# Fitting a helical minibinder to ribosomal protein bS16

How does a helix hold on to a surface that is partly greasy and partly polar? Our site, on the small ribosomal subunit protein bS16 from Chlamydiota, mixes aromatic rings and aliphatic side chains with amides and charges. A binder has to cover the nonpolar parts without stranding polar groups that would otherwise bond with water.

The target sequence is: MAVKIRLRQQGRTNRQTYRLVACDTHVKRDGKYLDNLGWYDPFMAENNAKLNEEKTLHWLNLGAEMTHEAKQLIARVAPGIIKQWNDKREARKVKLAAKRRANRKKSAEPAKETGSKKSAK

Our 92-residue starting binder is: MSAYLRRIYLEMERAMREMAARLPGERRRRVREFIREAERIAAAGSPSVIPDLLRILHGVMQVVADDRDDVRRLQRIQRKLLRAALREFIRN

Every structure and effect we discuss is a model's prediction, and none has been checked in the laboratory.

At the outset, the binder's third helix lays L54 against target P42 and F43, and H58 and M61 against target N14. Its fourth helix runs from the target's T13 and N14, past Y18 and Y40, to the helix carrying L73, R76 and V77. We make each mutant from the running best, initially this design, and compare the two.

## 1. L54P

L54P is predicted to impair binding severely. The binder's leucine rests against target P42 and F43, whereas the proline mutant cannot be placed reliably on the target. Proline shortens the side chain and removes a backbone NH from the third helix, and either could be responsible.

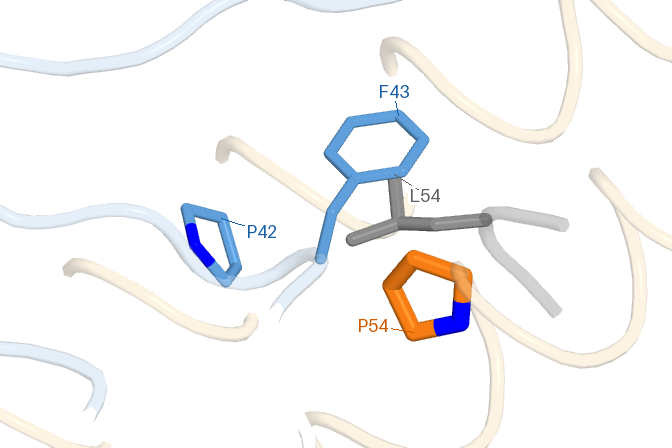
Binder mutation L54P beside target P42 and F43, with the old side chain gray, the new one orange and target residues blue, as in all the close-ups. Each close-up shows one of several predicted models, with close polar atoms joined by dashes; only those that persist from model to model count as bonds in the text.

## 2. A85M

A85M underperforms badly in silico. The binder's alanine sits against target P42 while its backbone hydrogen-bonds to target Y40. With methionine, no dependable binding mode emerges. Plausibly, the helix lies too close to the target here to admit a long side chain.

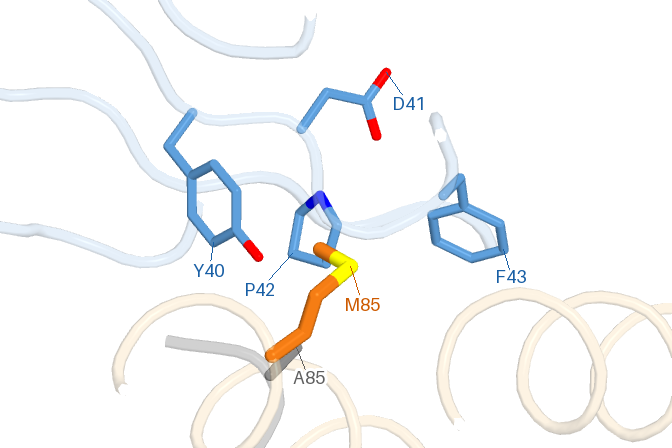
A85M, overlaid on the earlier design's pose, with target Y40, D41, P42 and F43.

## 3. A85V

A85V is computed to be strongly unfavorable, and the binder's position again becomes uncertain. Valine is smaller than methionine, but it branches right beside the backbone and suits helices less well than alanine. Even this modest bulk may disturb the approach to target Y40 and P42.

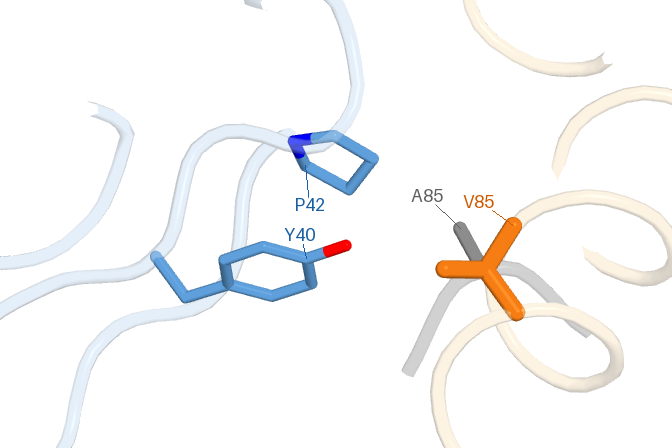
A85V, overlaid on the earlier design's pose, with target Y40 and P42.

## 4. Q62E

With Q62E, the binder is predicted to bind more tightly. The glutamine, in the third helix, has no persistent contact with the target, and the glutamate only grazes target N14. So faint a contact explains little, although a negative charge might complement this basic target or the binder's own arginines. We carry E62 into the running best.

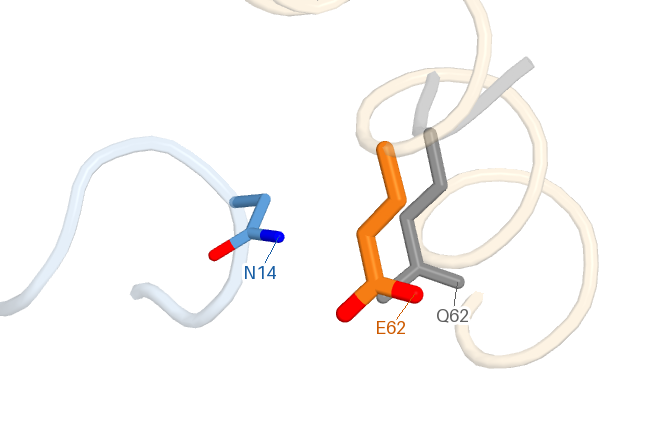
Q62E near target N14.

## 5. E62S

E62S is predicted to destabilize the complex. Serine gives up the light touch on target N14, along with the charge and some helix-forming tendency. Both neutral residues trail glutamate, which fits an electrostatic contribution without proving one. We keep E62.

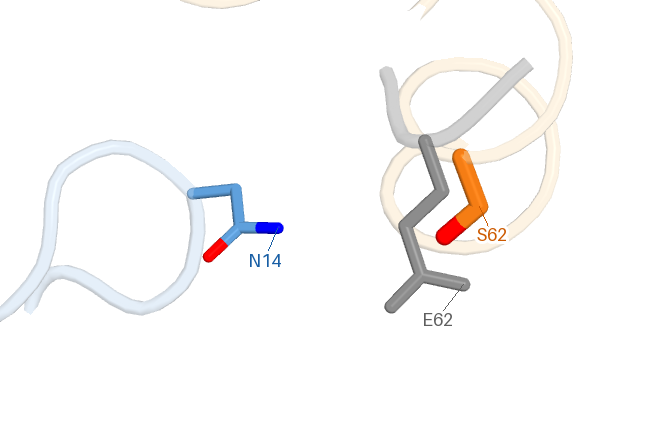
E62S near target N14.

## 6. F89W

F89W is predicted to bind far more weakly. The binder's phenylalanine nestles among target Y40, A49, L73, R76 and V77, and its backbone hydrogen-bonds to R76. The tryptophan mutant has no trustworthy placement. I would infer that this largely nonpolar pocket fits a single ring better than a fused pair.

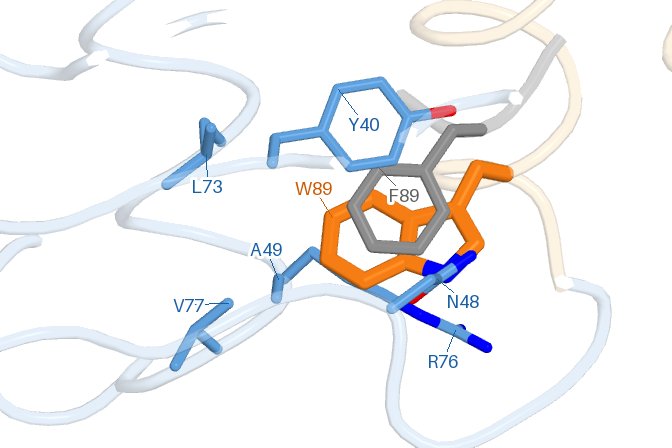
F89W among target Y40, N48, A49, L73, R76 and V77.

## 7. L54M

In silico, L54M underperforms by a wide margin. Leucine's contact with target P42 and F43 gives way to an unresolved binding mode. Methionine is hydrophobic and comfortable in helices, so those properties alone seem insufficient. Its flexible, unbranched chain may cover the two rings less well.

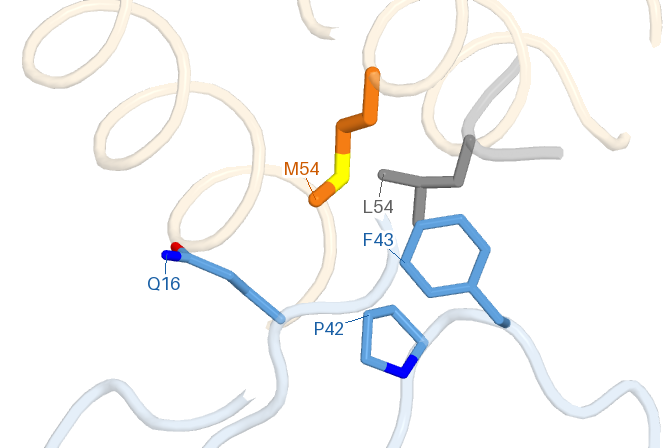
L54M with target Q16, P42 and F43.

## 8. L54I

L54I is predicted to impair binding. Isoleucine keeps the contact with target F43 but loses P42. Elsewhere, binder A85 also leaves P42, M61 leaves target N14, and H58 loses a hydrogen bond to the N14 backbone. Simply moving a branch appears to shift how both helices sit, and we stay with leucine.

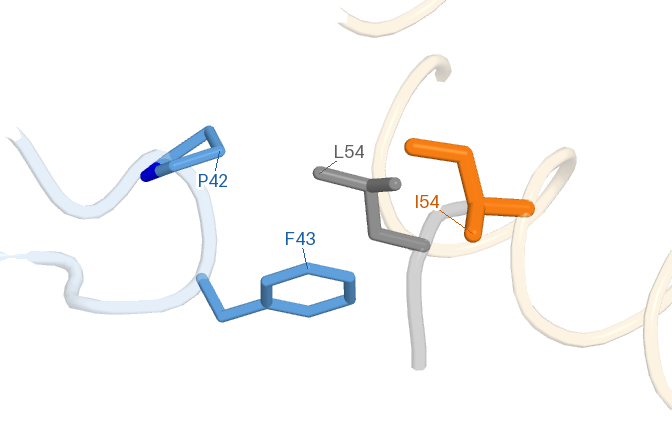
L54I against target P42 and F43.

## 9. R83P

R83P outperforms the running best in silico. The arginine's backbone hydrogen-bonds to target Y18, which the proline merely brushes. Binder P51 gains contact with target M44, and F89 with target N48. Meanwhile, binder L86 leaves target E69, and H58 loses its bond to the target's N14 backbone.

Proline usually disrupts helices, so this is surprising. It may bend the fourth helix and reseat the binder, but the contacts do not settle the reason. P83 joins E62 in the running best.

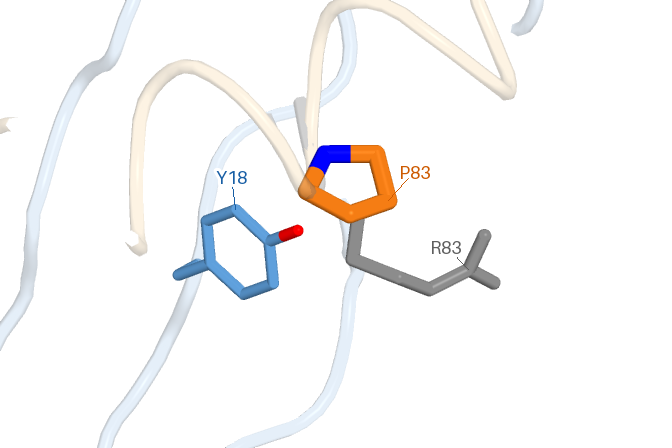
R83P beside target Y18.

## 10. L82Y

The computed effect of L82Y is highly unfavorable. The binder's leucine lies against target Q16, Y18 and P42, with a backbone hydrogen bond to Y18. Tyrosine retains all this, reaches target F43 and adds a hydrogen bond to the Q16 backbone. These contacts do not explain the loss, though strain from fitting the ring is possible. Extra contacts need not mean a better design.

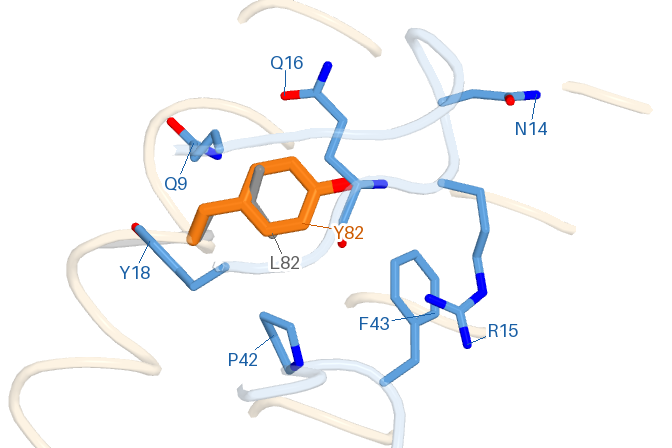
L82Y with target Q9, N14, R15, Q16, Y18, P42 and F43.

## 11. L54K

L54K is predicted to destabilize the complex greatly, leaving no well-defined arrangement of the partners. Where leucine offers a nonpolar surface to target P42 and F43, lysine brings a flexible chain and a charge. Shielding that charge from water probably adds to the cost of losing leucine's shape.

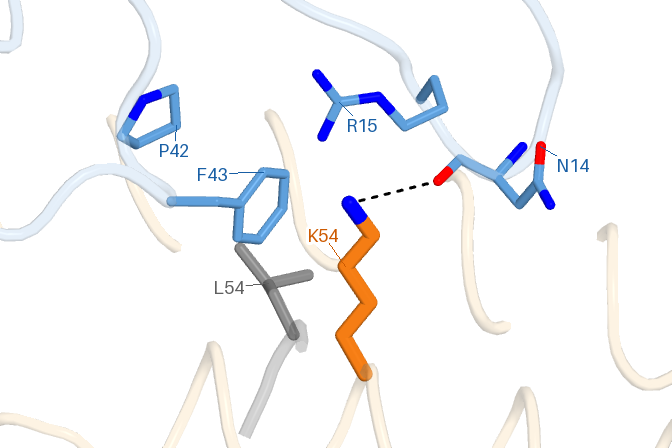
L54K with target N14, R15, P42 and F43.

## 12. P51M

P51M brings a steep predicted loss of binding. In the running best, this proline in the binder's third helix lies against target F43, M44 and A45. With methionine, the model cannot settle on how the proteins meet. The compact, rigid ring may both fit this loop and shape the binder's own backbone.

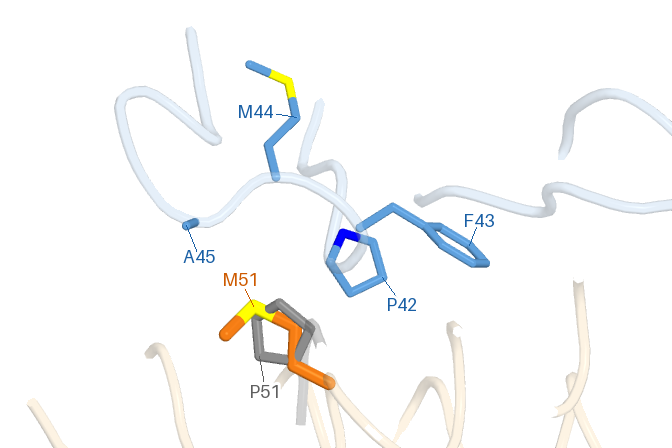
P51M beside target P42, F43, M44 and A45.

## 13. M61L

M61L is predicted to improve binding. Both side chains lean on target N14, so no new partner accounts for the gain. Leucine has fewer rotatable bonds and may be cheaper to hold in place, or it may sit better within the binder. The running best now carries L61, E62 and P83.

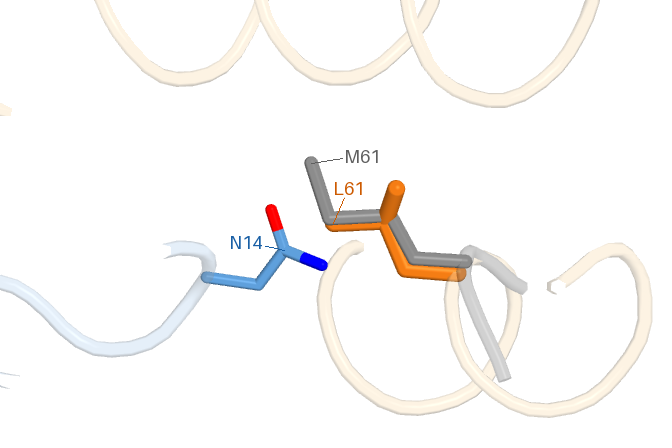
M61L against target N14.

## 14. A85G

A85G falls far below the running best in silico, and its placement is unreliable. Glycine removes the methyl group that meets target P42, and it may loosen the backbone that bonds to target Y40. Together with methionine and valine, this suggests a position that needs a small, helix-friendly side chain.

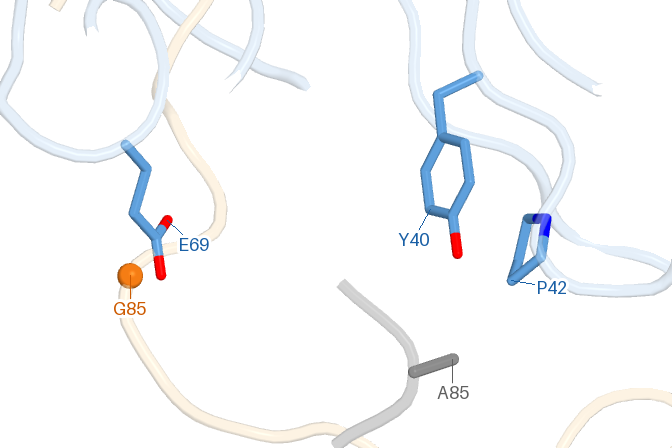
A85G, overlaid on the earlier design's pose, with target Y40, P42 and E69.

## 15. N92Q

N92Q leaves predicted binding essentially unchanged. The binder's terminal asparagine hydrogen-bonds through its backbone to target R76, while glutamine only skims that residue. A bond at a flexible chain end probably contributes little. The running best keeps N92.

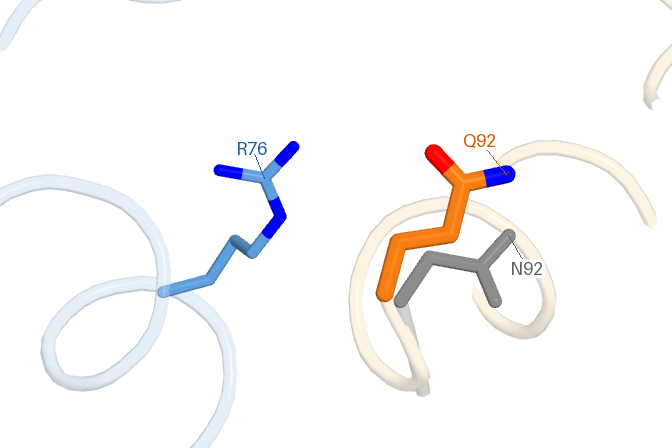
N92Q near target R76.

## 16. I90V

I90V is computed to be about neutral. The binder's isoleucine touches target E69 and Q72, and the shorter valine keeps only Q72. Binder N92 also loses its backbone bond to target R76. This edge of the interface seems forgiving, but with no gain we retain I90.

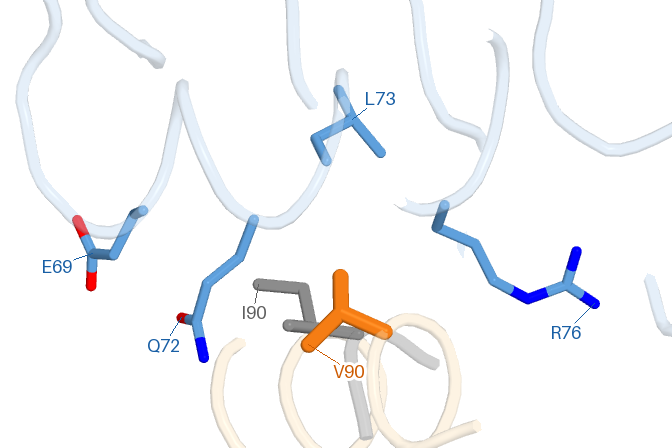
I90V with target E69, Q72, L73 and R76.

## 17. L54V

With L54V, the binder is predicted to bind much more weakly, and no credible docking remains. Valine branches beside the backbone like isoleucine but is a carbon shorter. It probably lacks the reach that lets leucine span target P42 and F43.

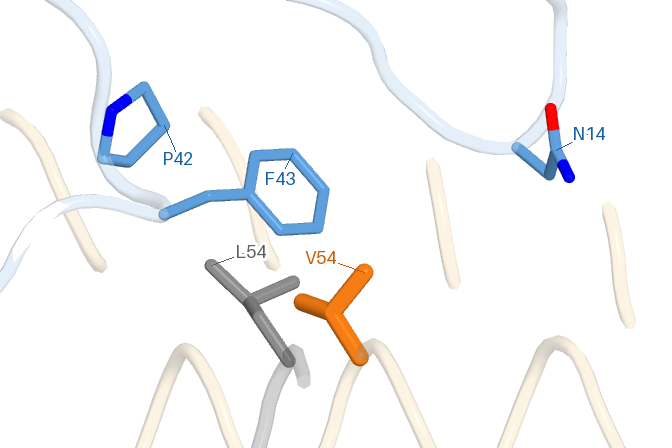
L54V with target N14, P42 and F43.

## 18. P83R

P83R underperforms in silico. Proline makes only glancing contact with target Q9 and Y18. Arginine restores the backbone hydrogen bond to Y18, and binder I90 gains contact with target L73. Those gains do not explain the outcome, but the reversal confirms the computed preference for proline with L61 present. We keep P83.

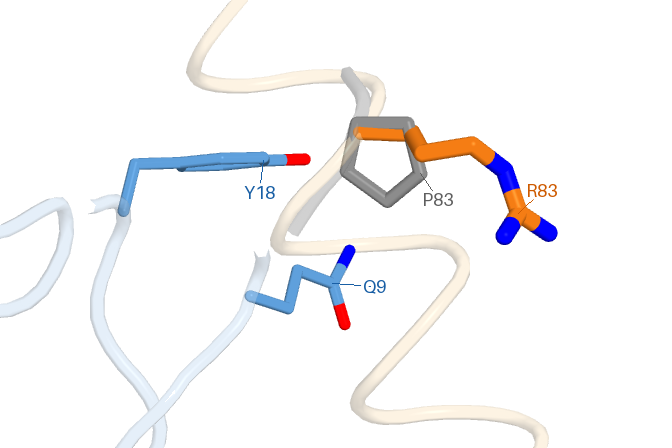
P83R beside target Q9 and Y18.

## 19. P51Y

P51Y is predicted to impair binding sharply. Tyrosine meets the same target residues as proline, F43, M44 and A45, but binder H58 loses contact with target N14. As with methionine, added bulk or lost backbone rigidity may unseat the third helix. P51 stays.

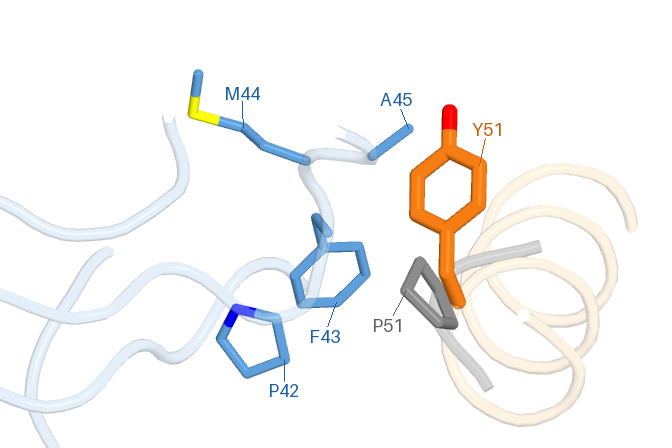
P51Y beside target P42, F43, M44 and A45.

## What this target wants

The best design overall is M61L+Q62E+R83P, from mutant 13. It far outperforms the starting design in silico, and its interface is modelled with confidence.

Its sequence is: MSAYLRRIYLEMERAMREMAARLPGERRRRVREFIREAERIAAAGSPSVIPDLLRILHGVLEVVADDRDDVRRLQRIQRKLLPAALREFIRN

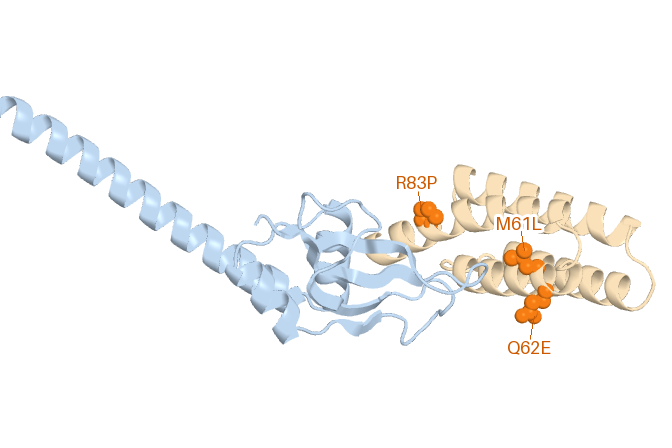
The whole final complex, with the target pale blue, the binder pale orange and side chains that differ from the start as orange spheres.

The predictions favor closely fitted nonpolar side chains at the core. On the binder's third helix, that means proline at 51 against target F43, M44 and A45, and leucine at 54 across target P42 and F43. On the fourth, it means leucine at 82 against target Q16 and P42, alanine at 85 beside target Y40 and P42, and phenylalanine at 89 in the pocket around target Y40, L73 and V77. Binder L86 covers target L7, Y18 and Y40, although we have not varied it.

Around target N14, binder H58 and L61 make close contact, while Q75 and Q78 supply hydrogen bonds; of these, only position 61 has been varied. The predictions prefer leucine there, glutamate at 62 and proline at 83, for reasons that remain uncertain. Positions 90 and 92 tolerate the conservative mutations we have seen.

What the predictions disfavor is extra bulk at 51, 82, 85 and 89, glycine at 85, and every replacement tried for L54, even its isomer. At this site, a side chain's exact shape appears to matter more than how many neighbors it touches.